Designing a nanobody against an archaeal pyridoxamine 5'-phosphate oxidase domain protein

The target is an archaeal protein containing a pyridoxamine 5'-phosphate oxidase N-terminal domain. Its binding site spans strands, helices and loops, mixing hydrophobic and charged side chains.

Target sequence: MCRFATSSRTGEPHVVPVSYVWQEGLVYVVTDYKTRKLRNLRENPHAAILVDRPSTRPGILISGPVQLIEKGEEYRNIYNMFHKRLSWVRGDPWKEGEAPFVKMTPSFKASWGLGR

Starting nanobody: DVQLVESGGGLVQAGGSLRVSCAASGRTLSRFAMGWFRQAPGKEREFVAAIRWRDGSTYYADSVKGRFTISRDSAKNTVYLQMNSLKPEDTAVYYCAAAMVFGDAVTEYLLSNGYWGQGTQVTVSS

Co-folded model of the target and the binder:
Amino acid sequence: MCRFATSSRTGEPHVVPVSYVWQEGLVYVVTDYKTRKLRNLRENPHAAILVDRPSTRPGILISGPVQLIEKGEEYRNIYNMFHKRLSWVRGDPWKEGEAPFVKMTPSFKASWGLGR
Amino acid sequence: DVQLVESGGGLVQAGGSLRVSCAASGRTLSRFAMGWFRQAPGKEREFVAAIRWRDGSTYYADSVKGRFTISRDSAKNTVYLQMNSLKPEDTAVYYCAAAMVFGDAVTEYLLSNGYWGQGTQVTVSS
Repeated sequence: MCRFATSSRTGEPHVVPVSYVWQEGLVYVVTDYKTRKLRNLRENPHAAILVDRPSTRPGILISGPVQLIEKGEEYRNIYNMFHKRLSWVRGDPWKEGEAPFVKMTPSFKASWGLGR
Repeated sequence: DVQLVESGGGLVQAGGSLRVSCAASGRTLSRFAMGWFRQAPGKEREFVAAIRWRDGSTYYADSVKGRFTISRDSAKNTVYLQMNSLKPEDTAVYYCAAAMVFGDAVTEYLLSNGYWGQGTQVTVSS
């Protein structure tokens, strides 16, 4: 899970936890259609994520523009990434059309405390 | 687009029992969790219990384990909280919440991404 930040057109911030996949330099998030974060993204298509541990290590901050992916071959490819990478998806599958994906193209990345 | 209506709150003596209900409408709940939070005067809203709709998995705050039971009626889109062995410290407004959940962090999804009811008062007298 990560912390997912969006803002309204007037800059009102909103931060919530979401499930994500990081693959081939892009970040993918799944969410519900009728949420504050999705309304924000339709008005202001920019987001940030923070991935960290409860202790002071490690952390990753990524931000950039987003696209909503709702159907088609690209949707199915992203769904397959989630299904492959996240075990809970295999136990709790969903169908195309039930939830959109958010695709973030990073324009800024920072990290700290990575021991890899 | 999800509407939540709580009912069943009231006044009860310590040691007594009460059942609160929350009916959901507007959407199919198959990927949702539904649950209960409570807020006493001057305190933060706190998690009580939740149920995952699809498989019936349940989650409880430590303070209510063994005393409260959450259940669902899928045909009525309704979740119930059976509260037994009630204590004065259980006095609060009880809020129903529902959210789509993507992963295992049910409480976090309910709190941050959820739809909320208007609440029902539960008062436990000594």

Numbering runs sequentially along each chain rather than by an antibody scheme, and CDR1 to CDR3 are the nanobody's binding loops. All structures and binding outcomes here are computed predictions, not measurements. Every mutation is made in the best nanobody so far, called the current lead.

1. Q: The mutations are R to L at position 54 (CDR2) and G to R at position 103 (CDR3). R54 forms a salt bridge with target D92, while G103 grazes target S19 and W88. Can I order this mutant without worrying about losing binding? A: No, predicted binding drops sharply, and no reliable pose emerges. Losing the charge pair or crowding position 103 could be responsible.

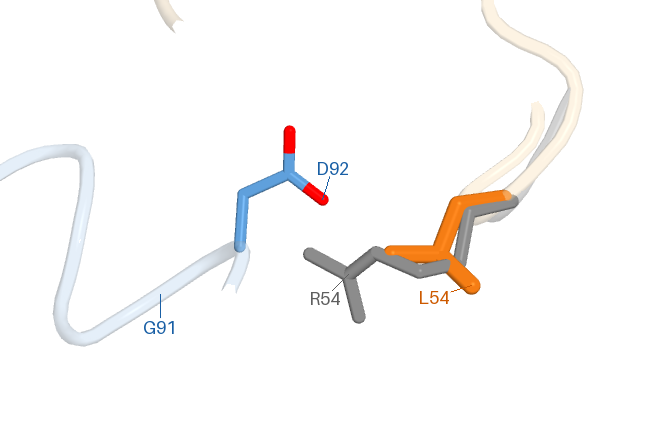
R to L at position 54, overlaid on the earlier pose near target G91 and D92, with the old side chain gray, the new orange and target residues blue. These views use one predicted model apiece and draw its polar contacts as dashes; the discussion ignores those that don't recur across predictions.

2. Q: Take R to M at position 27 (CDR1) and F to L at position 102 (CDR3). R27 pairs with target D32. F102 nestles among target V30, T31, W88, W94 and A99, and its backbone hydrogen-bonds to target S19. Is this mutant a poorer binder than the current lead? A: Yes, it is predicted to be far poorer, and its placement is uncertain. Leucine may underfill the ring's pocket, though the salt bridge goes too.

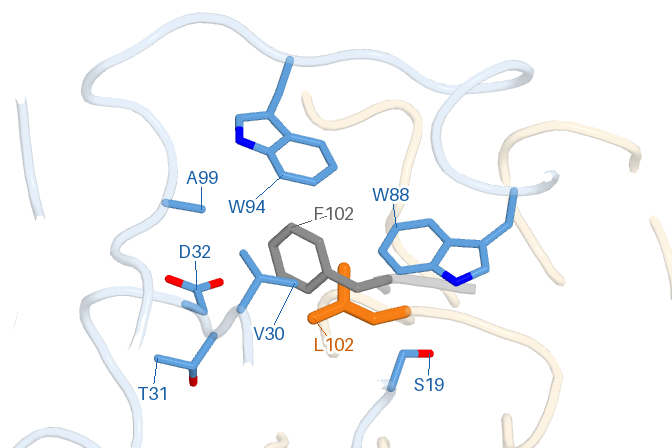
F to L at position 102, among target S19, V30, T31, W88, W94 and A99.

3. Q: Assume F to N at position 102, replacing that pocket-filling ring, and Y to W at position 115 (CDR3), which skims target D32 and K34. Is binding predicted to drop? A: Yes, it is predicted to drop steeply, leaving no dependable pose. Small, polar asparagine probably suits the hydrophobic pocket poorly, although W115 may contribute.

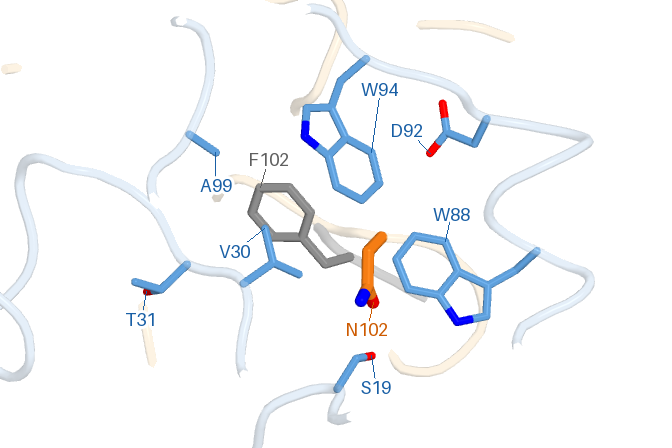
F to N at position 102, overlaid on the earlier pose near target V30, T31, W88 and W94.

4. Q: How would you characterise R to V at position 27 with S to A at position 112 (CDR3)? R27 bridges to target D32, and S112 rests against target V16. A: Unfavourable: predicted binding suffers. With the pose unsettled, the missing salt bridge is only a plausible cause.

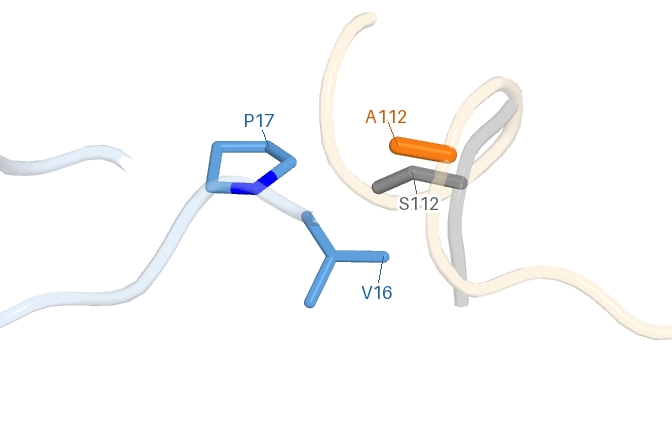
S to A at position 112, beside target V16 and P17.

5. Q: Consider F to T at position 102, in the target's hydrophobic pocket, and S to I at position 112, against target V16. Is this mutant safe to order? A: No, binding is expected to fall heavily, and no trustworthy pose results. Every mutant lacking F102 fares badly, suggesting that the ring is an anchor, though each carries a second mutation.

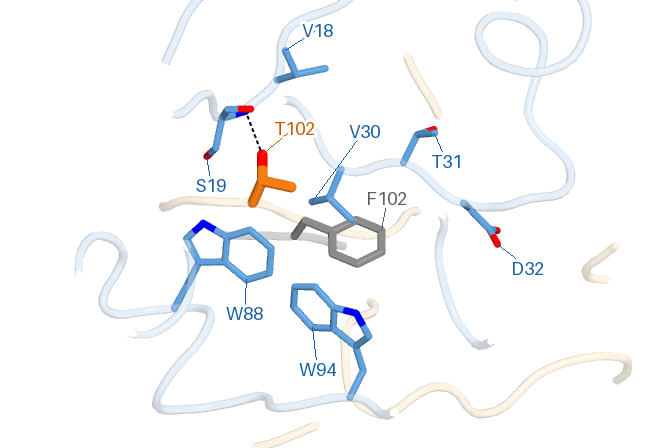
F to T at position 102, near target V18, S19, V30, W88 and W94.

6. Q: Next come R to Y at position 31 (CDR1) and N to Y at position 113 (CDR3). R31 pairs with target D92, bonds to the target backbone at D92 and P93, and lies against target W94. N113 hydrogen-bonds to target K37. Is this a poorer binder? A: Yes, much poorer in the prediction, with no clear placement. Bulky tyrosines may be unable to reproduce those polar links. The starting nanobody remains the current lead.

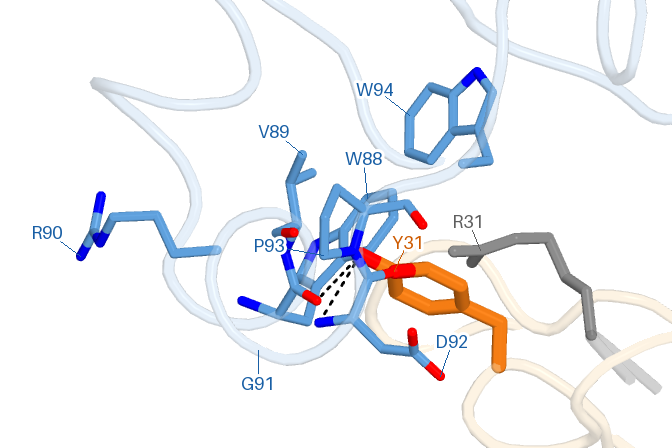
R to Y at position 31, beside the target stretch from W88 to W94.

7. Q: Assume G to S at position 103, where glycine only brushes target S19 and W88. Is binding predicted to drop? A: No, it is predicted to rise greatly, and this becomes the current lead. S103 merely grazes target M1, S19 and W88, but its neighbours shift: F102 gains contact with target D32, D104 with target W88, and N113 with target V16. A105 and Y109 leave target M1, and Y109 loses its bond to target S19. Serine may reshape the flexible loop while adding little bulk.

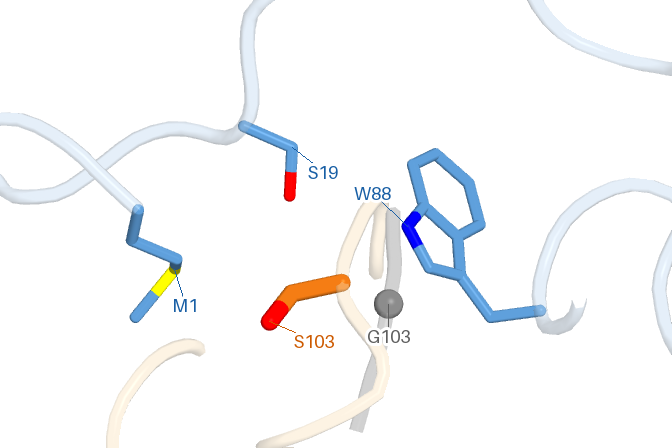
G to S at position 103, near target M1, S19 and W88.

8. Q: What is the effect of S to M at position 103 with E to Y at position 108 (CDR3)? Both old residues lightly touch target M1, and S103 also skims target S19 and W88. A: Very unfavourable: computed binding suffers badly, and the pose becomes unreliable. Position 103 may lack room for long side chains, though neither methionine nor arginine is tested alone.

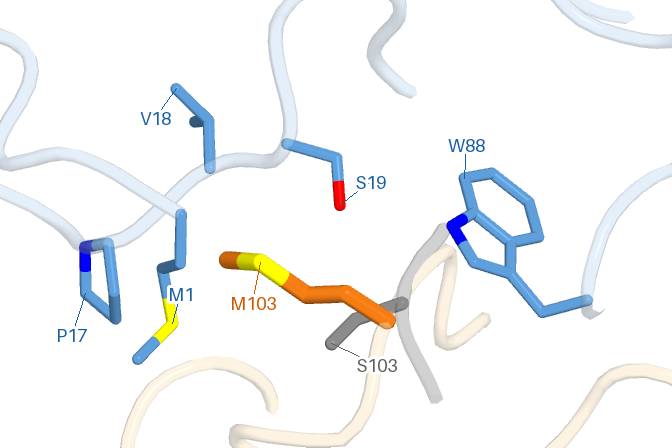
S to M at position 103, near target M1, P17, V18, S19 and W88.

9. Q: This mutant has R to H at position 31 and M to W at position 100 (CDR3). R31 engages target D92 and W94, while M100 leans on target D32. Can I order it without losing binding? A: Yes, binding is expected to improve, and both mutations join the current lead. H31 hydrogen-bonds to target D92 and E98 and still touches target W94. W100 lies against target W94, E98 and A99. In CDR2, R52 loses its salt bridge to target D92, and R54 trades a bond to the target's P93 backbone for packing against D92. Broader aromatic contact and the new hydrogen bonds may both help.

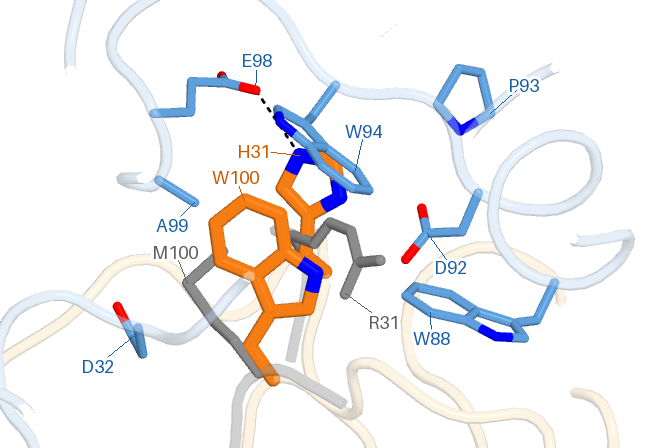
R to H at position 31 and M to W at position 100, near target D32, D92, W94, E98 and A99.

10. Q: Does S to T at position 57, a CDR2 residue with no lasting target contact, make a poorer binder? A: No, a predicted equivalent, so the current lead stays. Threonine makes no lasting contact either, which probably explains the tie.

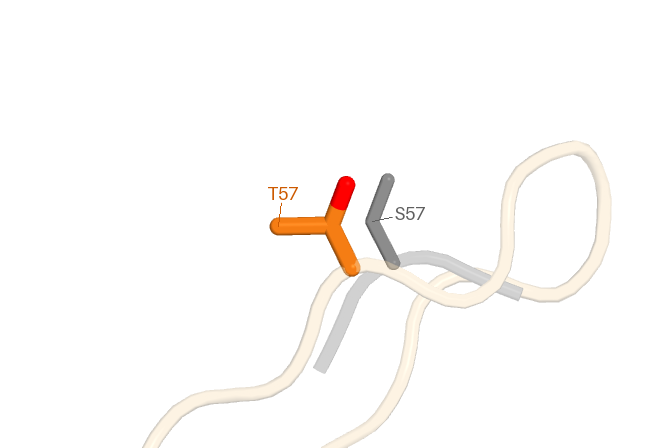
S to T at position 57, with no target residue close enough to draw.

11. Q: Suppose W to L at position 53 (CDR2), where tryptophan has no consistent target partner. Is binding predicted to drop? A: No, it is predicted to stay about level, and the current lead keeps W53. Leucine also finds no partner, so the ring seems dispensable for the interface.

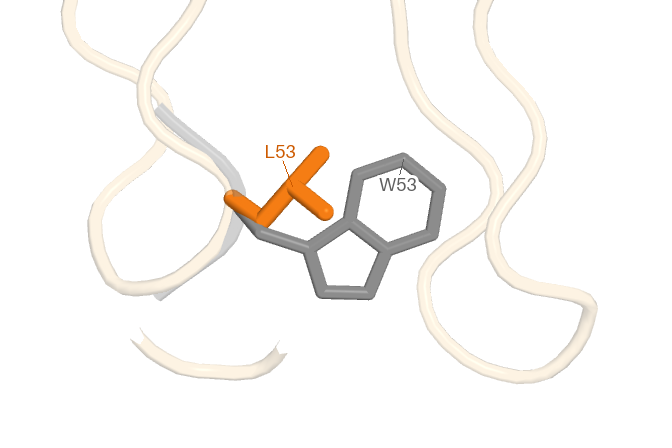
W to L at position 53, with no target residue within drawing range.

12. Q: How would you characterise H to K at position 31? H31 bonds to target D92 and E98 and touches target W94. A: Unfavourable: modelled binding weakens, so H31 stays. Lysine forms a salt bridge with target D92, bonds to the target's P93 backbone and still meets W94, but misses E98. Reaching both target acids may matter more than carrying a positive charge.

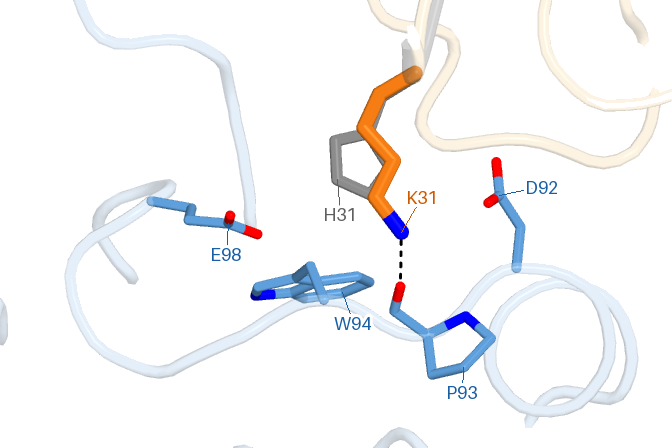
H to K at position 31, near target D92, P93, W94 and E98.

13. Q: Take H to R at position 31, replacing that link to both acids, and L to R at position 111 (CDR3), which has no stable target contact. Can I safely order this mutant? A: Yes, predicted binding holds about steady, though the current lead is unchanged. R31 bridges target D92 and E98, bonds to the target's P93 backbone and touches W94. R111 stays unengaged, and F102 loses its bond to target S19. The tie fits the idea that reaching both acids matters.

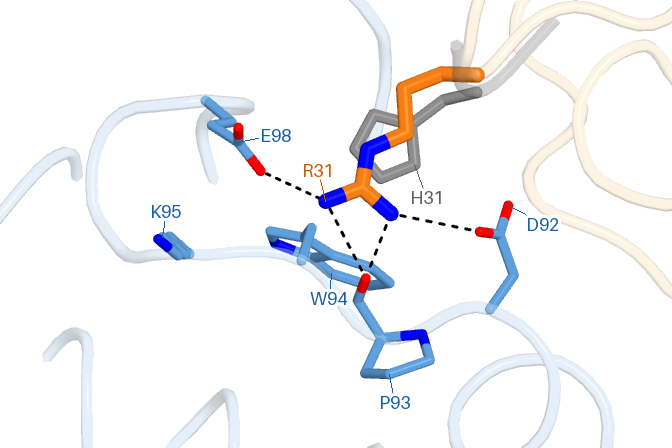
H to R at position 31, near target D92, P93, W94, K95 and E98.

14. Q: Combine S to T at position 57 with Y to S at position 115. S57 has no regular partner, while Y115 now hydrogen-bonds to the backbone of target K34. Is this a poorer binder? A: No, it is predicted to be better, and both mutations enter the current lead. Neither new residue holds a target contact. Since T57 alone is neutral, S115 probably supplies the gain, alone or with T57, but the contacts do not explain why.

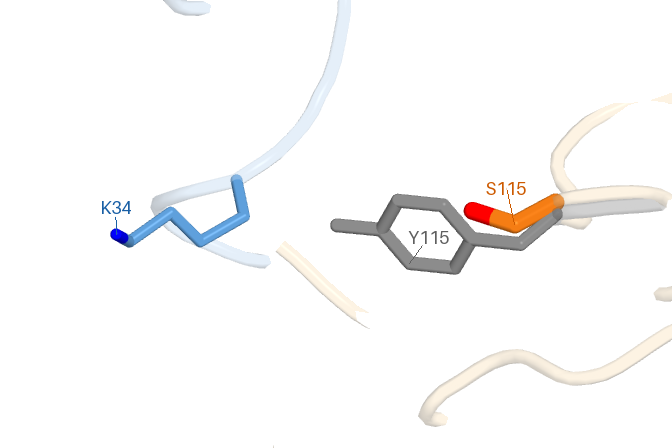
Y to S at position 115, near target K34.

15. Q: Assume D to L at position 55 (CDR2), where aspartate makes no persistent target contact. Is binding predicted to drop? A: No, it is predicted to stay roughly level, and the current lead keeps D55. Leucine settles against target D92, but a hydrophobic group beside a charged one probably adds little.

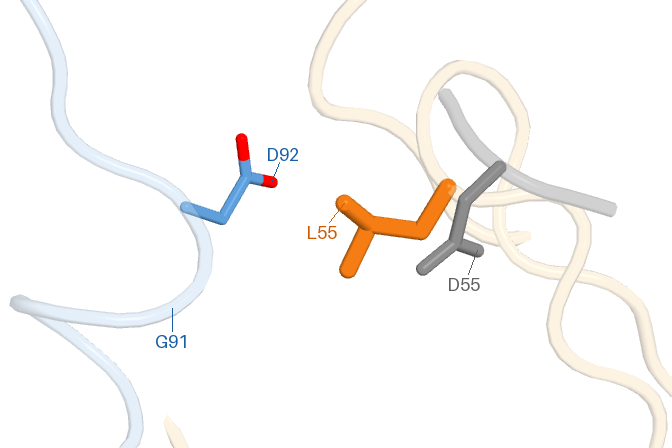
D to L at position 55, near target G91 and D92.

The best design is mutant 14, which carries H31, T57, W100, S103 and S115. It has a confidently modelled interface and is predicted to bind far better than the starting nanobody.

Final sequence: DVQLVESGGGLVQAGGSLRVSCAASGRTLSHFAMGWFRQAPGKEREFVAAIRWRDGTTYYADSVKGRFTISRDSAKNTVYLQMNSLKPEDTAVYYCAAAWVFSDAVTEYLLSNGSWGQGTQVTVSS

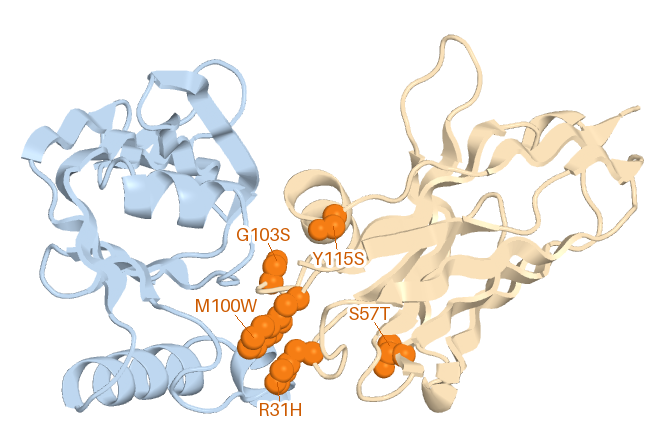
The final complex, with the target pale blue, the binder pale orange and side chains that differ from the start as orange spheres.

The predictions favour an aromatic core in CDR3, with F102 among target V30, T31, W88, W94 and A99, and W100 against target D32, W94, E98 and A99. Serine at position 103 gives the clearest single gain, apparently by helping its neighbours settle, including D104 against target W88. S112 and N113 cover target P17, V16 and K37, while serine seems to suit position 115 better than tyrosine.

Around this core, the predictions favour partners for the target's acids: R27 for D32, R54 for D92, and histidine or arginine at position 31 for both D92 and E98. They disfavour lysine at position 31. On the evidence of paired mutations, they also argue against replacing F102 with smaller, non-aromatic residues, putting long side chains at position 103, or exchanging R27 or R54 for hydrophobic residues.